# Reading a Binder Interface, Mutation by Mutation

The target is a DUF7674 domain-containing protein from Pseudomonadota, and the binder is a minibinder of 74 residues. Every structure and every binding effect described here is computed; none has been measured in a laboratory.

The site on the target combines several kinds of surface. Helices supply most of it, including the acidic residues Glu28, Asp79, Glu83 and Asp84, the basic residues Arg7 and Arg78, and greasy or aromatic ones such as Leu33, Tyr34, Leu71, Ala72 and Trp113. Loops add His6, Arg29, Gly30, Leu31 and Asn70. A binder therefore has to match charge in some places and fit against nonpolar surface in others.

Each mutant below is compared with the baseline, meaning the best design so far. The first baseline is the starting design.

Target sequence: MNQKAHRSQLIAAIKEKFPELRAEINQERGLLLYEVAVLIRFVQAKIDLGDRESVPVAYQLLNEFYMNGNLAVSSIIRDAVAEDLVLTQTKSLDRTWAFSLLPAALKAERKAWFEFMGYKPE

Starting binder sequence: SEAERVLARTIADMAAAGIPVVELLKGQSDERKRKYAFRFRTADGRTVTAQRRFARGKLEVFDDDDNLLLEITR

Predicted complex (target, then binder):
Amino acid sequence: MNQKAHRSQLIAAIKEKFPELRAEINQERGLLLYEVAVLIRFVQAKIDLGDRESVPVAYQLLNEFYMNGNLAVSSIIRDAVAEDLVLTQTKSLDRTWAFSLLPAALKAERKAWFEFMGYKPE
Amino acid sequence: SEAERVLARTIADMAAAGIPVVELLKGQSDERKRKYAFRFRTADGRTVTAQRRFARGKLEVFDDDDNLLLEITR
């Protein structure tokens, strides 16, 4: 029997790994889409600042729950990483390192979304 | 507002699917990304979470154990 992680386990893990997010996550309590959005905005800010220490830690957490979460958890993570995380390169900001560190399973989901939407490959 | 229209449509969709709502407990919207989430009390006394994401063309409703109660895809 496969034991899939519940949303409460995801939220607890985020709060433990990134205690600075507790207040923002608590503001969204009960709305999983927006609790996860707090983490995604945090990751985006760290990517844009070049924080090569925080980003892999957050990626590992996201990947763990994408792989082991139930439908509610895994689909929210899949969609948020594919849709909401900005990894494009601009003249002023090189995000290549953050794209390179994205776990393979999440990178594949992002590729599938880009193909579905008709976006150019990253 | 679009958020109010989406809320009303979501309640109507849930009622039509046999999950009548009696109270909105919490809601959040991002109209630019067209993402909406609502926490409802249903007529049978349970608490559920509804998520409407227009980029994916879907409405999903989960109970507090993360069981999928309703999925409408367009």

## Asp66→Asn

The complex between the target and the Asp66→Asn mutant is predicted to be far weaker than the baseline's, so the mutation is dropped. Asp66 sits in a binder loop. It forms a salt bridge with the target's Arg7, hydrogen-bonds to that residue's backbone and to Asn70, and touches His6 and Ala72. With Asn66, the model cannot place the residue reliably, so no new contacts can be read. Asn is close to Asp in size but has no charge, and losing the attraction to Arg7 is the likely reason.

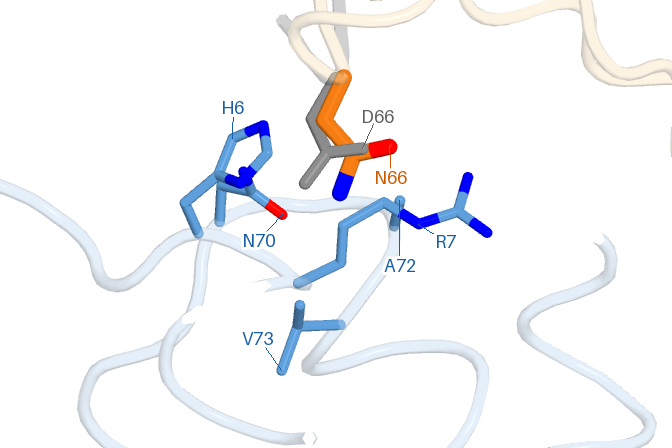
Asp66→Asn, with the old side chain in gray, the new one in orange and the target's His6, Arg7, Asn70, Ala72 and Val73 in blue. These views use one predicted model apiece and draw its polar contacts as dashes; the text follows the consensus of the predictions, so the two can differ.

## Asp66→Glu

All told, the Asp66→Glu mutant is predicted to bind the target more weakly, and the baseline stands. Glu66 still hydrogen-bonds to the target's Asn70 and to the backbone of Arg7, and it adds a hydrogen bond to His6. However, the salt bridge with Arg7 and the contact with Ala72 are gone. Nearby, binder Thr49 loses its hydrogen bond to Arg7. Glu keeps the negative charge but is longer, so the extra length probably suits this spot less well.

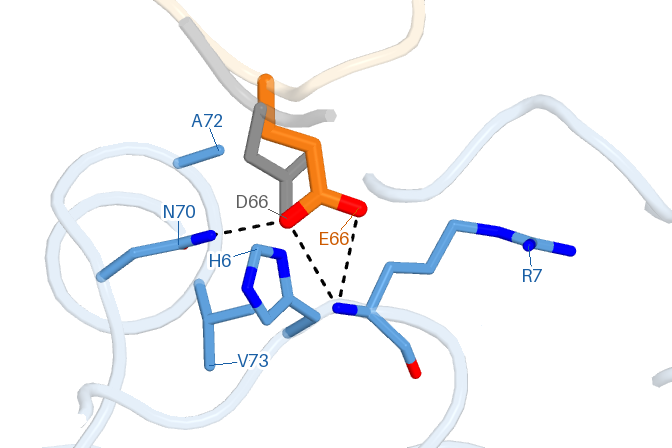
Asp66→Glu beside the target's His6, Arg7, Asn70, Ala72 and Val73.

## Asp66→Leu

What Asp66→Leu does to binding, by prediction, is weaken it greatly. The baseline keeps its Asp. The original side chain pairs with the target's Arg7 and hydrogen-bonds to Asn70, whereas Leu66 has no reliably modelled position. Leu can neither carry a charge nor hydrogen-bond through its side chain, which probably leaves Arg7 without a partner here.

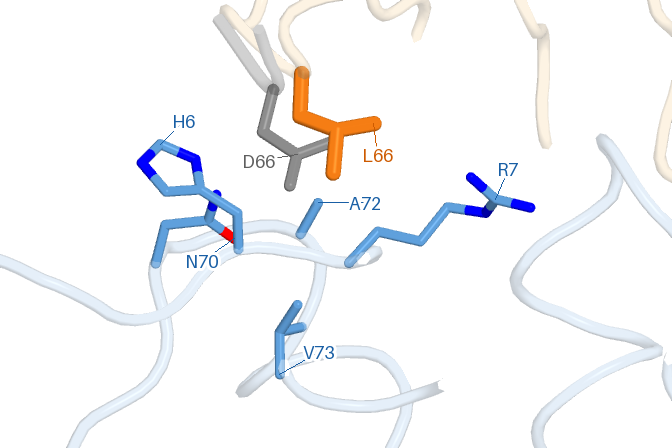
Asp66→Leu beside the target's His6, Arg7, Asn70, Ala72 and Val73.

## Gln28→Asn

Gln28→Asn on the binder: predicted binding up vs. the baseline. The mutation is carried forward, and the mutant becomes the new baseline. Position 28 lies on the binder's first strand, where both Gln and Asn hydrogen-bond to the target's Glu28 and rest against Tyr34. Elsewhere, binder Arg39 is no longer close to the like-charged Arg7 of the target, and Thr49 loses its hydrogen bond to Arg7. The direct contacts do not explain the gain; a shorter side chain with the same amide group may simply fit better.

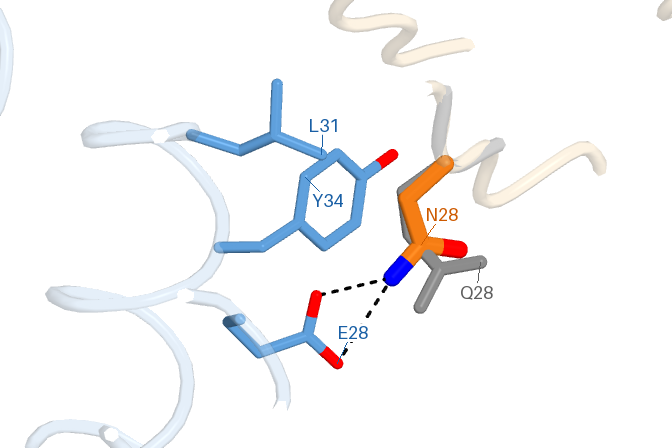
Gln28→Asn beside the target's Glu28, Leu31 and Tyr34.

## Ala37→Ile

The complex between the target and the Ala37→Ile mutant is predicted to be far weaker than the baseline's, and the mutation is not kept. Ala37, on the second strand, touches the target's Leu31, Leu33 and Tyr34, and Ile37 touches the same three. Binder Ser29 even gains a backbone hydrogen bond to Tyr34, though Lys26 loses its contact with Glu28. The contact list does not account for so large a drop. Crowding by the bulkier side chain is a plausible cause.

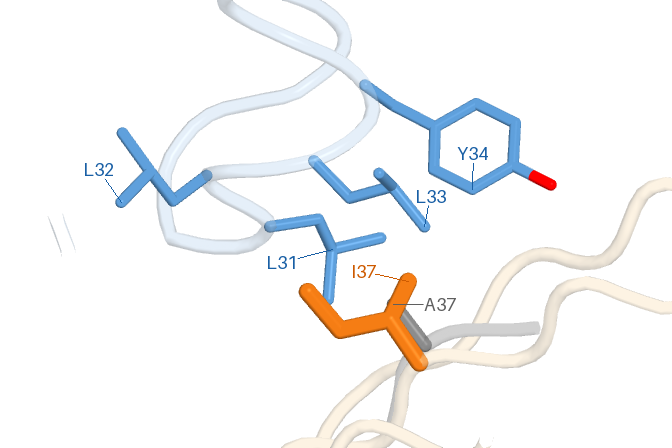
Ala37→Ile beside the target's Leu31, Leu32, Leu33 and Tyr34.

## Ala37→Gly, Thr49→Ala, Asp65→Asn and Leu68→Phe

All told, the mutant combining Ala37→Gly, Thr49→Ala, Asp65→Asn and Leu68→Phe is predicted to bind the target far more weakly, so the baseline is unchanged. Before the change, Ala37 lies against the target's Leu31, Leu33 and Tyr34, and Leu68 against Leu71. Thr49 and Asp65 make only slight contact, with Arg7 and Gly30 and with His6 respectively. None of the four replacements has a dependable modelled position. Some nonpolar contact may be lost, but the blame cannot be divided among mutations made together.

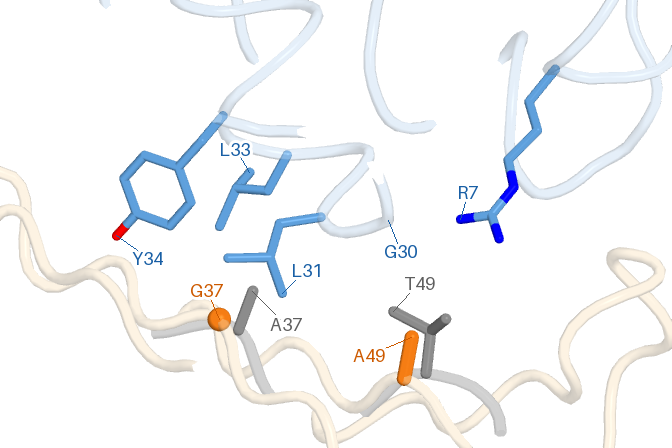
Ala37→Gly and Thr49→Ala beside the target's Arg7, Gly30, Leu31, Leu33 and Tyr34.

## Asn28→Ile

What Asn28→Ile does to binding, by prediction, is weaken it greatly. The baseline holds on to Asn28, which hydrogen-bonds to the target's Glu28 and rests against Tyr34. Ile28 cannot be placed with any certainty. Its side chain has no polar group to offer Glu28, and that is the likely problem, since both Gln and Asn make this hydrogen bond.

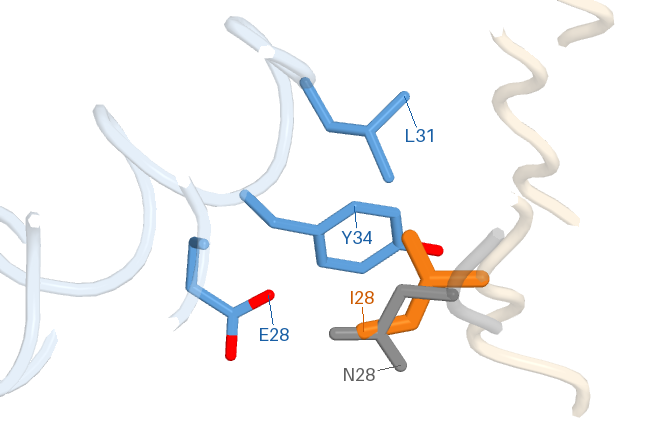
Asn28→Ile beside the target's Glu28, Leu31 and Tyr34.

## Lys35→His, Tyr36→Leu, Phe38→Asp and Arg53→Gln

Lys35→His, Tyr36→Leu, Phe38→Asp and Arg53→Gln on the binder: predicted binding far down vs. the baseline, which remains in place. In the baseline, Lys35 forms salt bridges with the target's Glu83 and Asp84, and Arg53 forms one with Asp79. Tyr36 lightly touches Leu33 and Tyr34, and Phe38 lightly touches Leu31. The mutant's contacts cannot be read with confidence. Weaker charge pairing with the acidic residues may contribute, but the four effects cannot be separated.

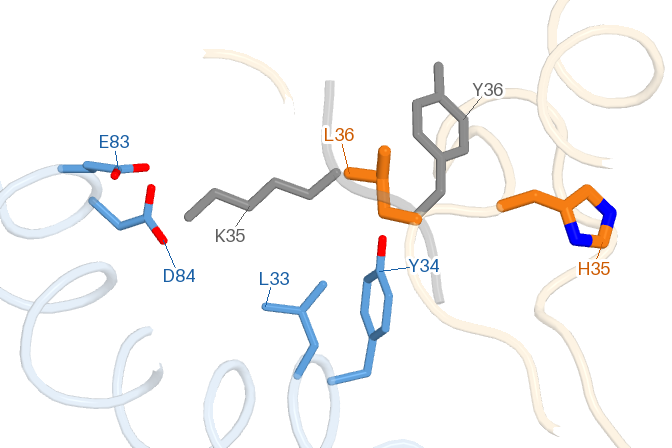
Lys35→His and Tyr36→Leu, with the mutant laid onto the earlier design's pose, beside the target's Leu33, Tyr34, Glu83 and Asp84.

## Arg56→Tyr

The complex between the target and the Arg56→Tyr mutant is predicted to be weaker than the baseline's, and Arg56 stays. This loop residue rests against the target's Trp113, but Tyr56 makes no lasting contact with the target. Binder Phe54 moves onto Trp113 while Ala55 leaves it, and Arg53 gains a salt bridge with Glu83. Tyr is aromatic but lacks Arg's positive charge, which probably matters beside the acidic residues nearby.

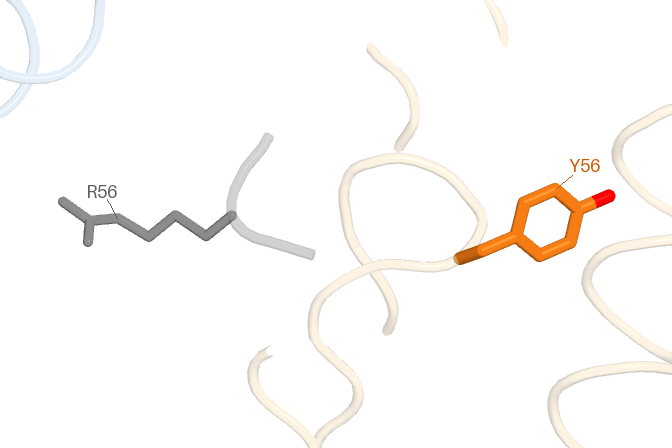
Arg56→Tyr, with the old binder laid onto the new pose and no target residue close enough to be drawn.

## Arg56→Ile

All told, the Arg56→Ile mutant is predicted to bind the target more weakly, so the mutation is set aside. Ile56 keeps the contact with the target's Trp113, and binder Arg53 gains a salt bridge with Glu83. Touching Trp113 is evidently not enough in the model. As with Tyr, the likely cost is the missing positive charge near an acidic patch.

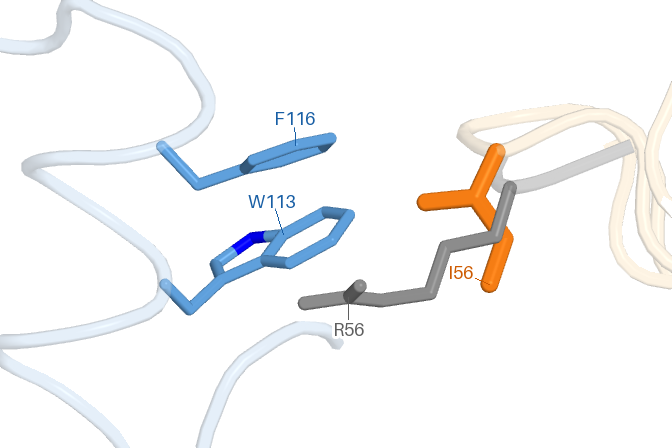
Arg56→Ile beside the target's Trp113 and Phe116.

## Ala37→Val

What Ala37→Val does to binding, by prediction, is weaken it greatly, and the baseline keeps Ala37. Val37 still touches the target's Leu31, Leu33 and Tyr34. Binder Arg39 gains contact with Leu31 but comes close to the like-charged Arg7, while Ala55 loses Trp113. These shifts do not clearly explain the size of the loss. Val is smaller than Ile but larger than Ala, so crowding is again a reasonable guess.

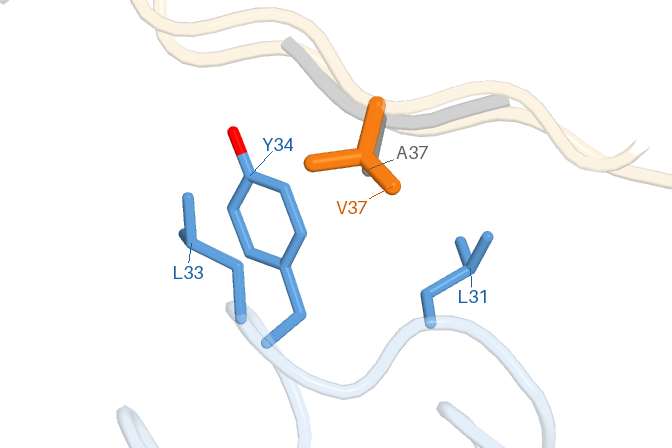
Ala37→Val beside the target's Leu31, Leu33 and Tyr34.

## Phe62→Arg

Phe62→Arg on the binder: predicted binding far down vs. the baseline, which does not change. Phe62, on the fourth strand, lies against the target's Ala72, and Arg62 still does. The contact survives but its character changes. Placing a charged side chain against a small nonpolar residue is probably unfavorable.

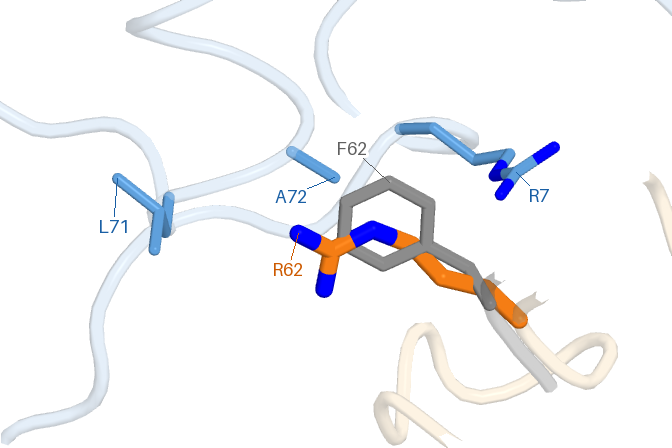
Phe62→Arg beside the target's Arg7, Leu71 and Ala72.

## Lys26→Glu

The complex between the target and the Lys26→Glu mutant is predicted to be far weaker than the baseline's, so Lys26 is retained. On the first strand, Lys26 hydrogen-bonds to the backbone of the target's Gln27 and Arg29 and touches Glu28 and Leu31. Glu26 gives up those hydrogen bonds and gains a salt bridge with Arg29. That new pairing does not rescue predicted binding, perhaps because a negative charge now sits near the target's own Glu28.

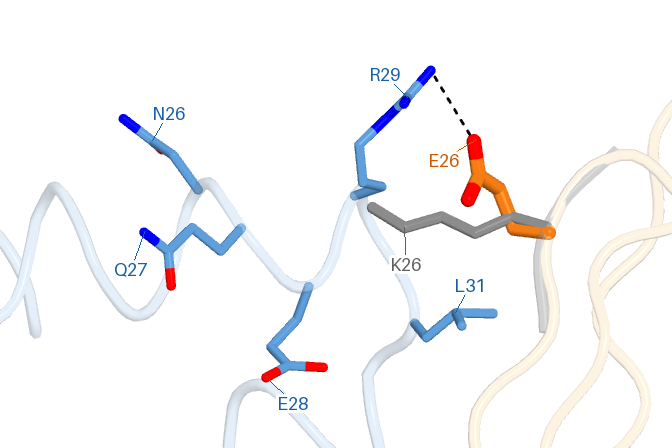
Lys26→Glu beside the target's Asn26, Gln27, Glu28, Arg29 and Leu31.

## Asp66→Gln

All told, the Asp66→Gln mutant is predicted to bind the target far more weakly, and Asp66 remains in the baseline. Gln66 hydrogen-bonds to the target's His6 and Asn70 and to the backbone of Arg7, but it has no salt bridge with Arg7. Binder Asp64 also loses its backbone hydrogen bond to His6. Glu66 makes the same direct contacts and is predicted to lose less, which again suggests that negative charge matters here.

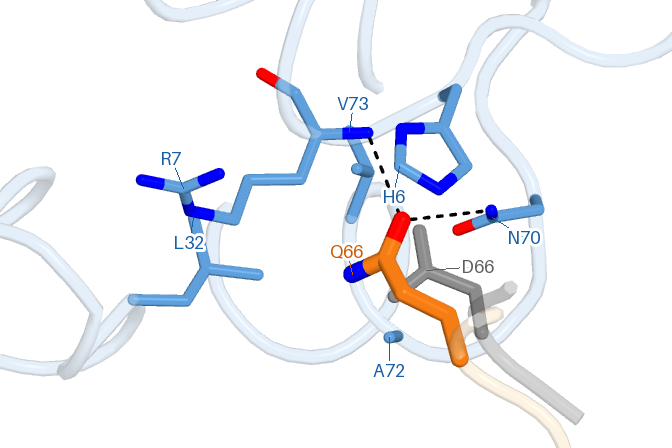
Asp66→Gln beside the target's His6, Arg7, Leu32, Asn70, Ala72 and Val73.

## Lys35→Gln

What Lys35→Gln does to binding, by prediction, is strengthen it. The mutation is kept and defines a new baseline. Lys35 forms salt bridges with the target's Glu83 and Asp84; Gln35 replaces them with a hydrogen bond to Asp84. Position 35 still touches Leu33 and keeps its backbone hydrogen bond to Tyr34. Binder Arg53 shifts its salt bridges from Asp79 to Glu83 and Asp84, while Lys33 loses its own with Asp84. Arg53 may compensate for the lost charge, but the contacts do not show why the result is a net gain.

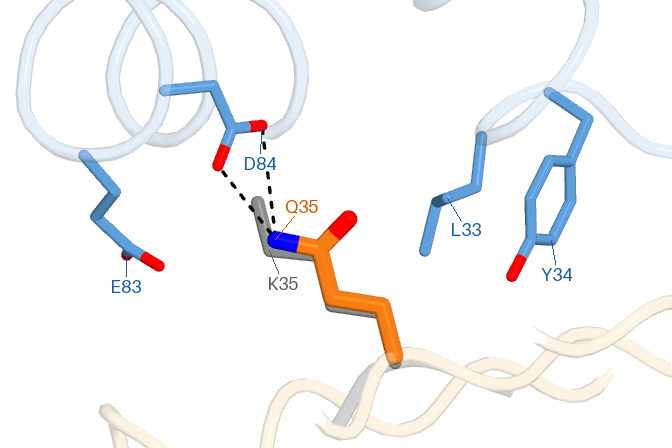
Lys35→Gln beside the target's Leu33, Tyr34, Glu83 and Asp84.

## Thr47→Pro, Gln51→Thr, Arg53→Leu and Ala55→Arg

Thr47→Pro, Gln51→Thr, Arg53→Leu and Ala55→Arg on the binder: predicted binding up vs. the baseline. All four mutations are carried forward together. Leu53 gives up salt bridges with the target's Glu83 and Asp84 but touches Leu33 as well as Asp79. Thr51 also settles against Leu33, and Arg55 keeps Ala55's contact with Trp113. Position 47 has no lasting contact before or after. Lys33 regains its salt bridge with Asp84, and Thr49 hydrogen-bonds to the backbone of Gly30. More nonpolar contact around Leu33 may help, but no single mutation can be credited.

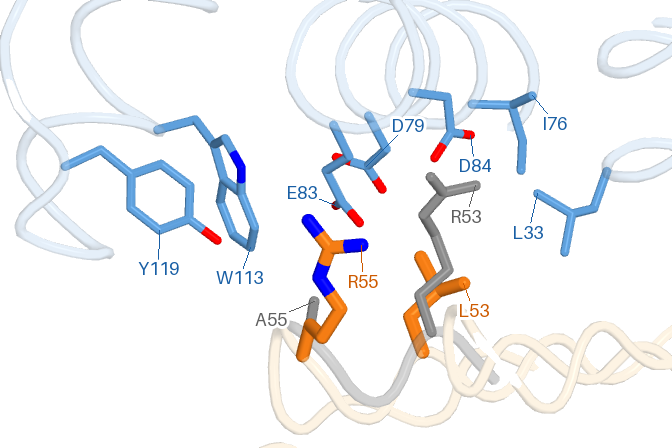
Arg53→Leu and Ala55→Arg beside the target's Leu33, Ile76, Asp79, Glu83, Asp84, Trp113 and Tyr119.

## Glu60→Arg

The complex between the target and the Glu60→Arg mutant is predicted to be about as tight as the baseline's, so the baseline stays. Glu60, on the fourth strand, only grazes the target's Ser75. Arg60 forms a salt bridge with Asp79 but sits near the like-charged Arg78. Meanwhile, binder Lys58 loses its own salt bridge with Asp79. One positive residue seems to replace another, which would fit the lack of net change.

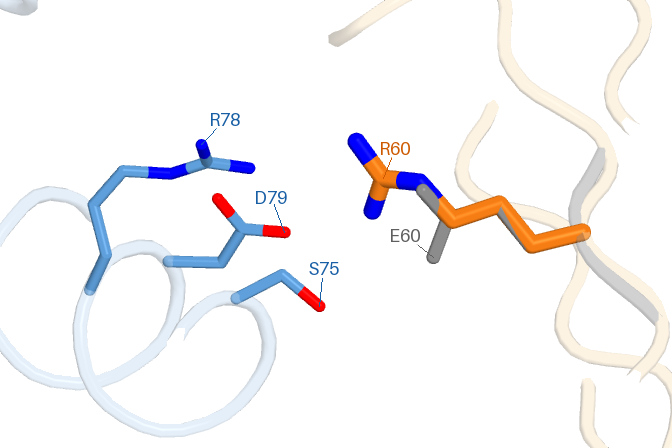
Glu60→Arg beside the target's Ser75, Arg78 and Asp79.

## Gly27→Ser

All told, the Gly27→Ser mutant is predicted to bind the target about equally well, and the baseline is left alone. On the first strand, both Gly27 and Ser27 make only slight contact with the target's Leu31. Binder Leu53 loses its contact with Leu33, without a clear predicted penalty. A small side chain at the edge of the contact probably has little influence.

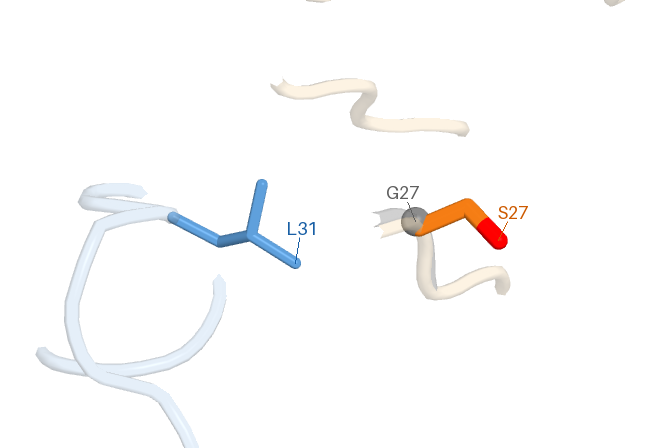
Gly27→Ser beside the target's Leu31.

## The best design

The overall best is the mutant that brought in Pro47, Thr51, Leu53 and Arg55, on top of Asn28 and Gln35. It is predicted to bind far more strongly than the starting design, though whether it binds at all remains untested.

Final binder sequence: SEAERVLARTIADMAAAGIPVVELLKGNSDERKRQYAFRFRTADGRPVTATRLFRRGKLEVFDDDDNLLLEITR

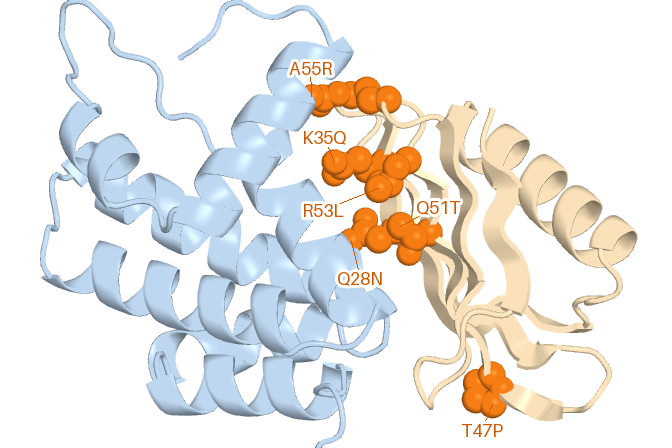
The whole final complex, with the target in pale blue, the binder in pale orange and the side chains that differ from the start as orange spheres.

## What this target wants from a binder

Near the target's Arg7, the predictions favor a negative charge at binder position 66, and Asp over the longer Glu. Neutral Asn, Gln and Leu all fare much worse. Opposite the target's Glu28, they favor a polar amide at position 28, with Asn ahead of Gln and Ile a poor choice. Lys suits position 26 better than Glu, which brings a second negative charge close to Glu28.

Against Leu31, Leu33 and Tyr34, the predictions favor small Ala at position 37. Val and Ile are both poor there, while Gly was tried only alongside other mutations. Aromatic Phe is favored over charged Arg at position 62, beside Ala72.

Around the acidic residues Asp79, Glu83 and Asp84, positive charge helps in some places but not everywhere. Arg is favored over Tyr and Ile at position 56, yet neutral Gln is preferred to Lys at position 35. Leu53 and Thr51 near Leu33, and Arg55 beside Trp113, belong to a favorable set whose separate contributions remain unknown. Positions 27 and 60 appear tolerant of the single mutations tried.

The broad lesson is to match charge at Arg7, keep a polar partner for Glu28, and avoid bulk at position 37. A longer contact list is not a reliable guide on its own: several mutants keep their contacts, or gain new ones, and are still predicted to bind less well.